A histidine sits between a tryptophan and a methionine on a loop of the MmcQ-like protein from Bacteroidales, offering a ring that a partner can either lean on or hydrogen-bond to. This protein is our target, and the binder is a helical miniprotein of 89 residues.

Target sequence: MDVETIREYCLSLPLATEDLPFDETSLAFRVKGKIFAMLDLENPQWFVLKCKPEHAVALRARHAEITGAWHMNKTHWNQIDMFGSLPDALIRAMIRHSYAEVAKKLPKRDREANPEMMTTAKADNIQDYV

Starting binder: SRAIMNLAEYVIAEAQAIVKNGDAGKAKKLVREAQKEAKKIPGSQSLQEILRKYMNMLKAAKSGKEKLEIMKKLVGELLKVVYFNFYSQ

Modelled complex:
């Protein structure tokens, strides 16, 4: 997948927004203000997603392209080499999983007010890939 | 942990002030002092690596303008460290 395809997919998720919160090149994707994905517009190889720790361990064991995120909480954040050989279906599943993990931890009021977000979060199928 | 977050936030604030005021001559001193403090904190290897990277960039810089751009990049990188280690759990 290329950067624009990843950007479009992230923004297709319910309530997804994008912004540059840290510098001019780190494009963050948020649901209800919480970051679920980030990419580097100057180094598009670098793509960062949240992951449940047991799935992160399994994915890294199977795919050299998936590592602990540089300078981040490696327990919860993966770094993906988008120039590697990962199937598009796996990248999309990892994006949905990250969205789901973030959405599930939002305040109860936000989860109850946004059923489309929670329906999308329930479509998380990362277990098919671990 | 909290000590790493506190040091990172301190460096962010001081680096932002350096950029705002154009005080390029203070850049190396700030990063050197931060390196010394980071070494005292258990588990700070990622922060130490970032500070070393930026000290090396500052040593190679050819102008005050270049040093200020380096400090802007340091702020961005430390903001990511703070967010993804402490606010995104």
């Amino acid at each position: 997948m290329d950067v624009e395809t990843i950007r479009e997919y992230c923004l297709s998720l319910p309530l997804a927004t994008e912004d540059l919160p840290f510098d001019e090149t780190s494009l963050a994707f948020r649901v209800k203000g919480k970051i679920f994905a980030m990419l580097d517009l100057e180094n598009p190889q670098w793509f960062v997603l949240k992951c449940k720790p047991e799935h992160a361990v399994a994915l890294r064991a199977r795919h050299a392209e998936i590592t602990g995120a540089w300078h981040m909480n490696k327990t919860h954040w993966n770094q993906i080499d988008m120039f590697g050989s990962l199937p598009d279906a796996l990248i999309r599943a990892m994006i949905r999983h990250s969205y789901a993990e973030v959405a599930k931890k939002l305040p109860k009021r936000d989860r109850e007010a946004n059923p489309e977000m929670m329906t999308t979060a329930k479509a998380d199928n990362i277990q098919d890939y671990v | 942990s909290r000590a790493i977050m506190n040091l990172a936030e301190y460096v962010i604030a001081e680096a932002q002030a350096i950029v705002k005021n154009g005080d390029a001559g203070k850049a190396k001193k700030l990063v050197r002092e931060a390196q010394k403090e980071a070494k005292k904190i258990p588990g700070s290897q990622s922060l130490q690596e970032i500070l070393r990277k930026y000290m090396n960039m500052l040593k190679a810089a050819k102008s005050g303008k270049e040093k200020l751009e380096i400090m802007k990049k340091l702020v961005g990188e430390l903001l990511k460290v703070v967010y993804f280690n402490f606010y995104s759990q």

All structures here are computed, and every effect on binding is a model's judgment of the interface, not a measurement.

That histidine is H71, and at the start the binder's S46 and I50, on helix 3, rest against it. From helix 4, L79, K80, Y83 and F84 gather around the target's F22. Each step mutates the reference, meaning the best design so far.

What does E77M do on helix 4? Predicted binding is much stronger, and the variant becomes the reference. Glutamate only grazes the target's W70 and H71, whereas methionine settles against H71, while the binder's S46 stops packing there. An uncharged side chain plausibly suits this aromatic edge better than a carboxylate.

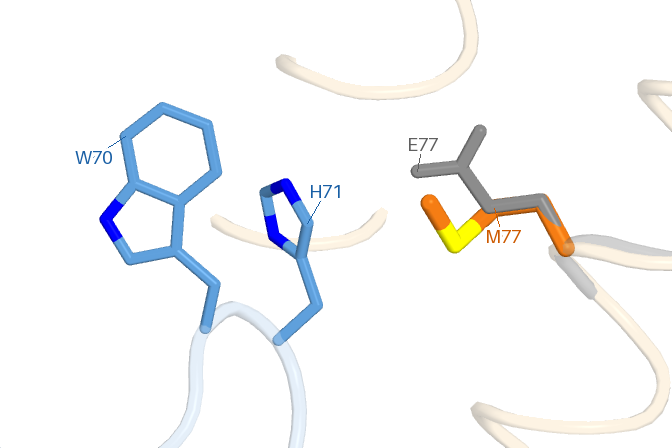
E77M beside target W70 and H71, with the old side chain gray, the new one orange and target residues blue. Each close-up shows one of several predicted models, with close polar atoms joined by dashes; the text goes by what most predictions agree on, which may be fewer bonds.

How does G76K+S88I fare? It is predicted to be severely damaging, and the reference stays. G76 lies close to the target's F22 and D23, while S88, in the binder's tail, packs against and hydrogen-bonds to target W77. The variant cannot be placed reliably. Lysine may crowd the interface and isoleucine lacks serine's hydroxyl, so either could be responsible.

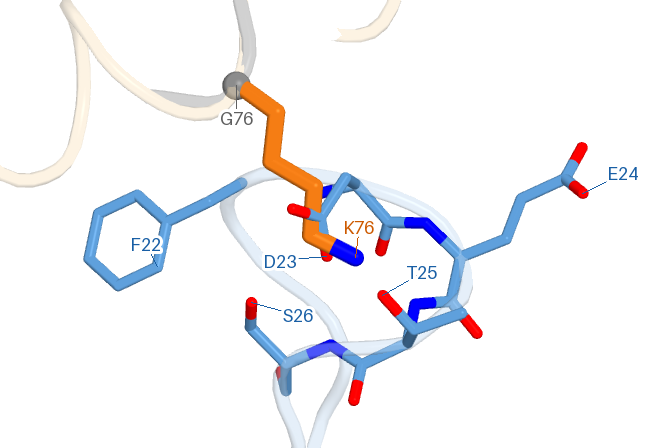
G76K, laid onto the earlier design's pose, near target F22, D23 and S26.

What about M77Q? Predicted binding is essentially unchanged, and methionine is kept. Glutamine only brushes target H71, yet does about as well. This suggests that the earlier gain owes more to removing glutamate's charge than to methionine's packing.

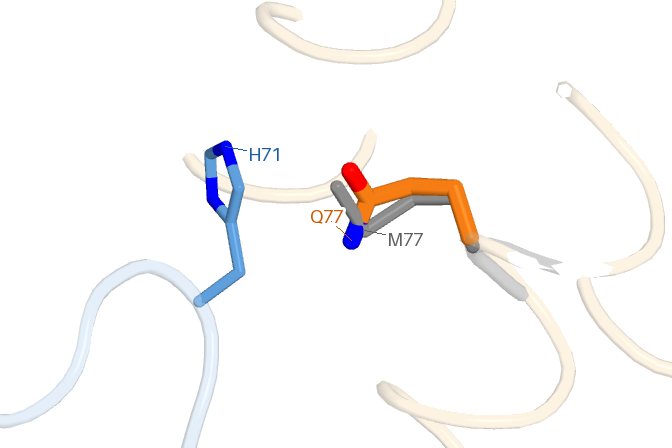
M77Q next to target H71.

What happens with G76Y? It underperforms badly in silico and is dropped. Glycine makes only glancing contact with target F22 and D23, and with tyrosine there is no convincing bound arrangement. Having no side chain probably lets helix 4 approach this loop closely.

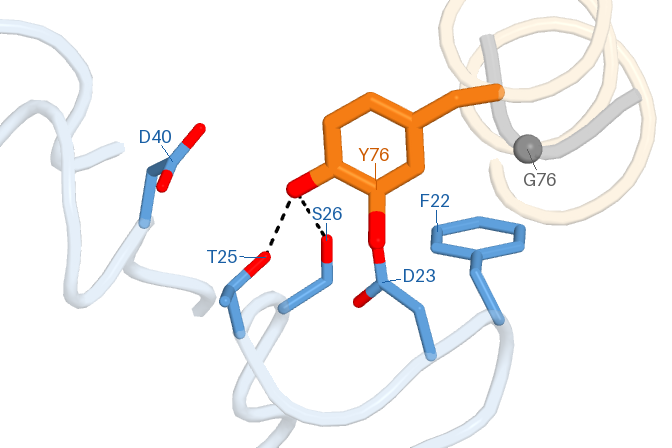
G76Y with target F22, D23, T25, S26 and D40.

And F84R, further along helix 4? This is expected to hurt greatly, so F84 stays. Its ring nestles among the target's F22, I35, M38, M72 and W77, and the arginine variant finds no dependable pose. Burying a charge among these nonpolar groups is likely costly.

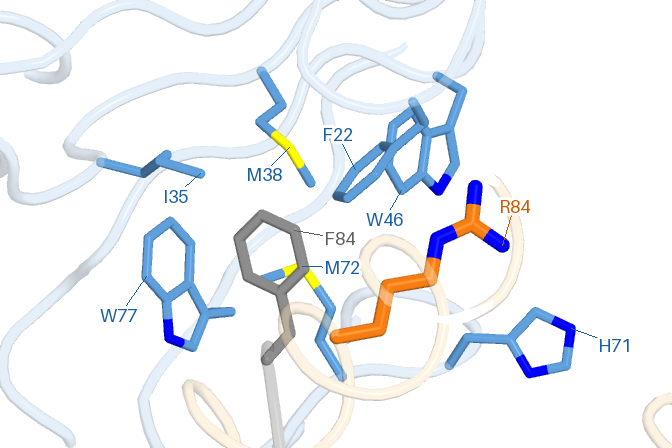
F84R among target F22, I35, M38, M72 and W77.

Where does S46Q+Q89S lead? To weaker predicted binding, so neither is kept. In the reference, S46 hydrogen-bonds to target H71 and the terminal Q89 to target H76. Q46 packs against H71 instead, and S89 merely skims its surroundings. Two hydrogen bonds disappear together, and their costs cannot be separated.

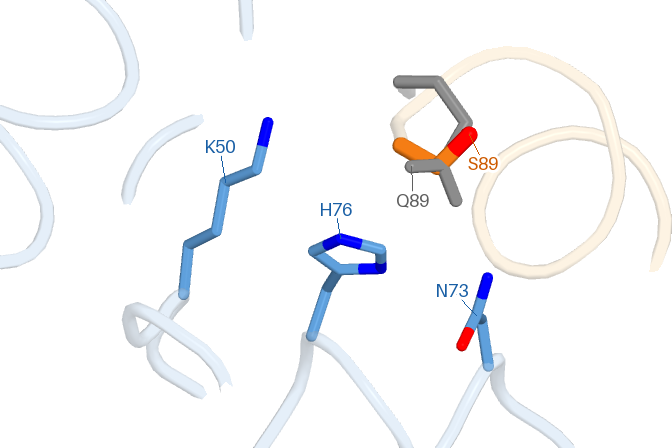
Q89S near target K50, N73 and H76.

What comes of K53E+Y87L? The pair outperforms the reference in silico and replaces it. On helix 3, K53 has no lasting contact with the target, but E53 lies against target W70. On helix 4, tyrosine and leucine alike scarcely reach target K34. The new contact is a tempting explanation, though neither mutation is tested alone.

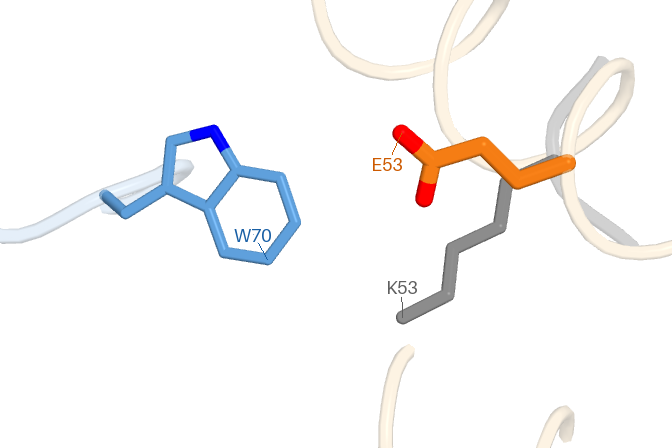
K53E beside target W70.

How does the binder take S46K? Predicted binding is far weaker, and serine remains. S46 hydrogen-bonds to target H71, while the lysine variant has no trustworthy placement. A long, charged side chain may fit poorly so near the histidine's loop.

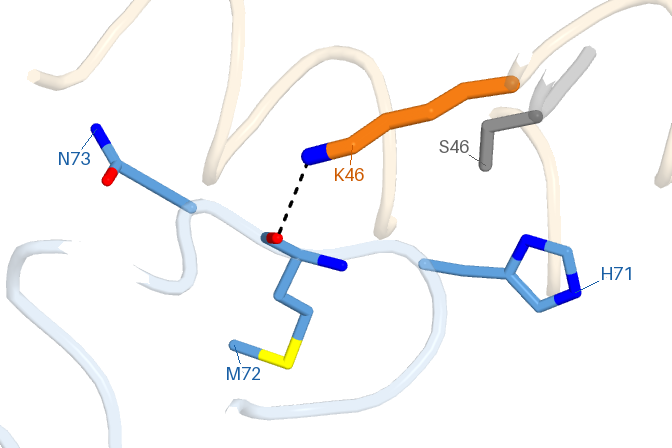
S46K with target H71, M72 and N73.

What is the effect of S46Q+Y83M? It is predicted to be highly damaging and is set aside. Besides changing the serine that bonds to target H71, it removes a tyrosine that lies on target F22 and I35 and hydrogen-bonds to the I35 backbone. No reliable complex emerges. The drop exceeds that of the earlier pair containing S46Q, which casts suspicion on Y83M without isolating it.

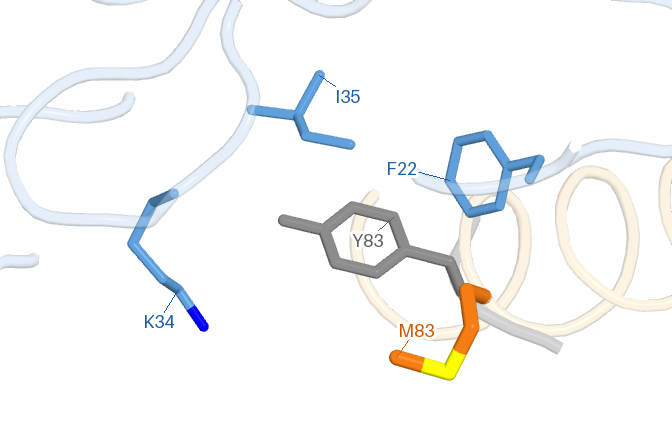
Y83M, laid onto the earlier design's pose, with target F22, K34 and I35.

How about E49T+F84L? This pair underperforms by a wide margin in silico, leaving the reference in place. E49, on helix 3, hardly meets target H71, whereas F84 fills the hydrophobic patch. The variant's position is uncertain. Leucine may be too small to replace the ring, although E49T could contribute.

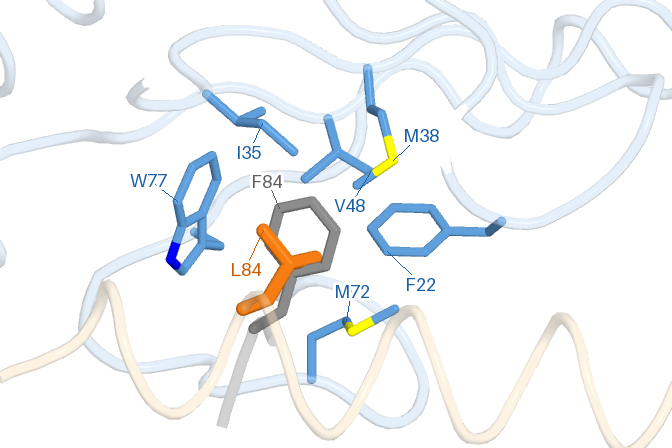
F84L among target F22, I35, M38, V48, M72 and W77.

What does V81F bring to helix 4? It is expected to help, and the variant is the new reference. Both side chains only graze target H71, so direct contacts do not explain the gain. Elsewhere, the binder's E53 gains a hydrogen bond to H71 and M77 renews its packing on that ring, hinting at an indirect effect.

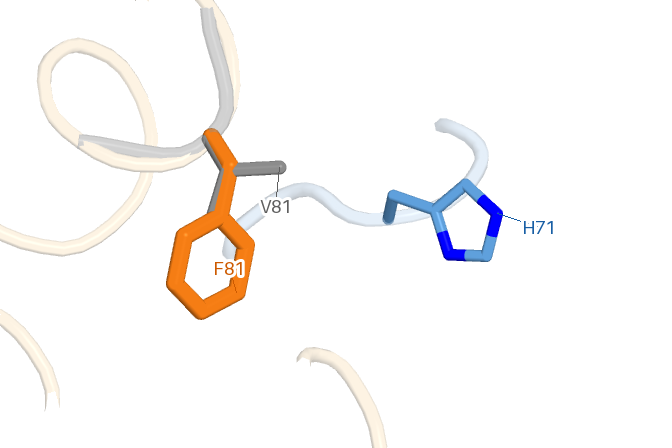
V81F near target H71.

What follows from G76W? Much weaker predicted binding, so glycine stays. Tryptophan does pack against target D23, which glycine only approaches, but a bulky ring is an unpromising partner for a carboxylate. As with the other large residues tried here, crowding seems likely.

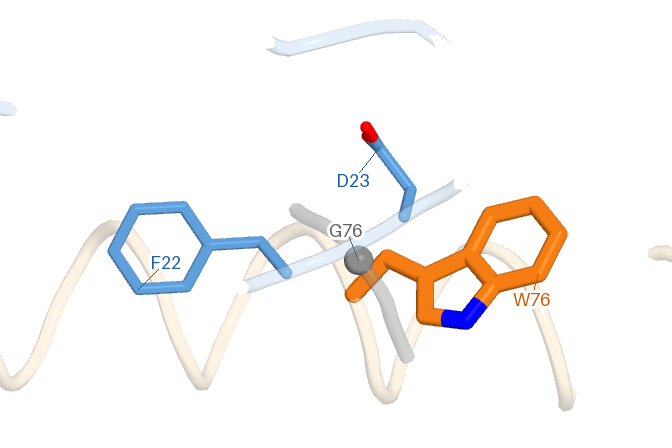
G76W beside target F22 and D23.

How does M77R+K80I compare? It is expected to hurt and is not carried forward. R77 still leans on target H71 and adds a hydrogen bond to the W70 backbone. I80 keeps lysine's packing on target F22 and M38 but loses its salt bridge to D23 and hydrogen bond to S26. Elsewhere the binder's E53 lets go of W70 and H71, its S46 and E49 settle on H71, and its K72 pairs with target E24. Losing lysine's charged tip may outweigh the gains, but too much changes to be sure.

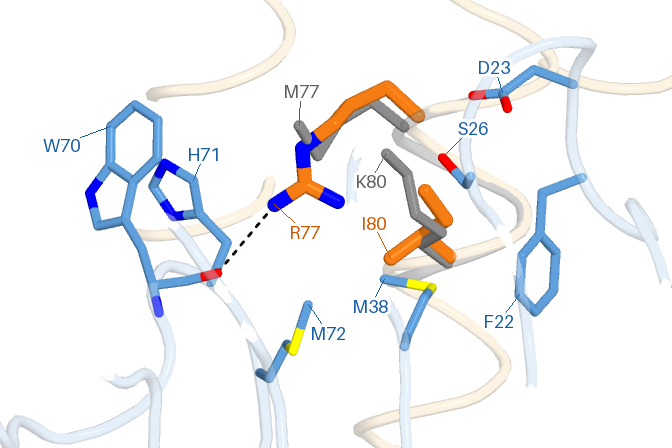
M77R+K80I with target F22, D23, S26, M38, W70 and H71.

What does Q89N do at the end of the chain? It is predicted to be tolerated, with no real change, and the reference keeps glutamine. The shorter asparagine gives up the hydrogen bond and packing with target H76, and the binder's E53 slips off target W70. Apparently these contacts are dispensable here.

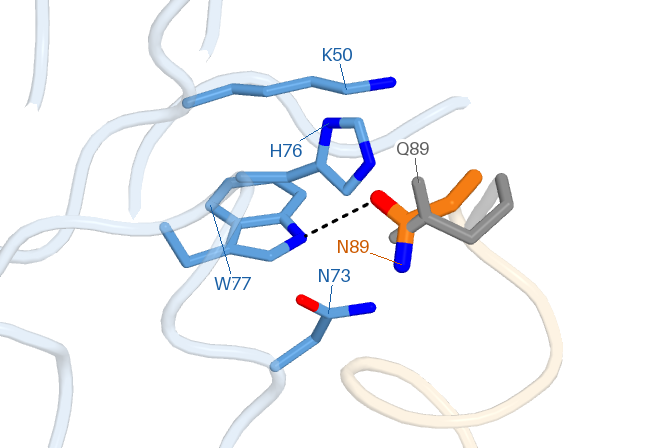
Q89N near target K50, N73, H76 and W77.

What happens with Y83F? Predicted binding weakens sharply, and tyrosine is retained. Phenylalanine still covers target F22 and I35, but without a hydroxyl it cannot bond to the I35 backbone. The binder's F84 also loses its packing on I35, and its M77 on H71. The hydroxyl may hold the whole helix in position.

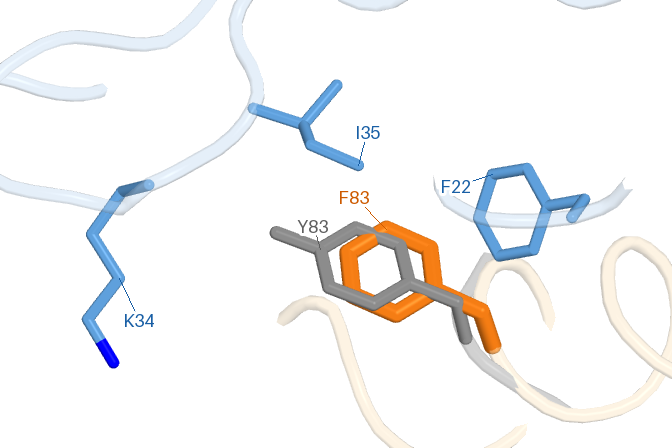
Y83F with target F22, K34 and I35.

And Y83S? It is predicted to be very damaging, so the reference stands. The model finds no settled complex. Serine has a hydroxyl, but it lacks the ring that covers target F22 and I35 and is probably too short to reach the I35 backbone.

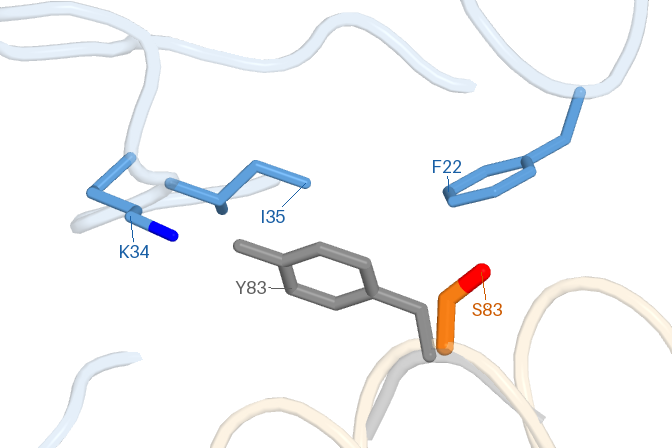
Y83S with target F22, K34 and I35.

The best design overall is K53E+E77M+V81F+Y87L, which far outperforms the start in silico and has a confidently modelled interface.

Final binder: SRAIMNLAEYVIAEAQAIVKNGDAGKAKKLVREAQKEAKKIPGSQSLQEILREYMNMLKAAKSGKEKLEIMKKLVGMLLKFVYFNFLSQ

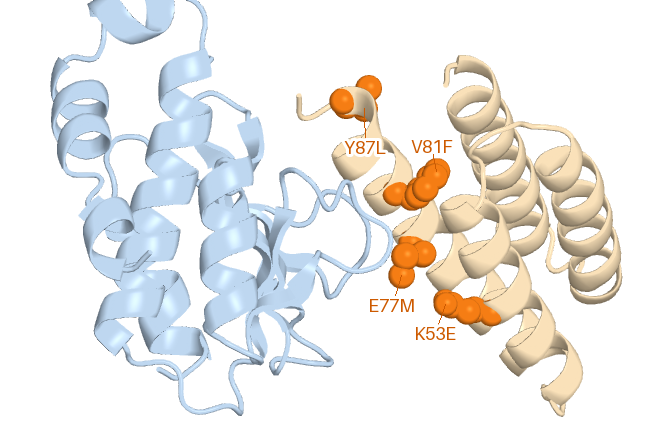
The final complex, with the target pale blue, the binder pale orange and side chains that differ from the start as orange spheres.

So what does this target want? The predictions favor a helix laid closely over its hydrophobic patch, with phenylalanine at binder position 84 among target F22, I35, M38, M72 and W77, and tyrosine at 83 supplying both a ring and a hydrogen bond to the I35 backbone. They favor glycine at 76 and, on evidence from a paired mutation, lysine at 80, whose stem packs while its tip reaches target D23 and S26. The binder's N85 and S88 add hydrogen bonds, though neither is tested alone.

Around target H71, the predictions favor a small serine at binder position 46 and an uncharged methionine or glutamine at 77, along with F81 and the E53 and L87 pair. Position 89 accepts either glutamine or asparagine. The things to avoid are bulk at 76, lysine at 46, glutamate at 77, arginine at 84, and any replacement at 83 that gives up tyrosine's ring or its hydroxyl.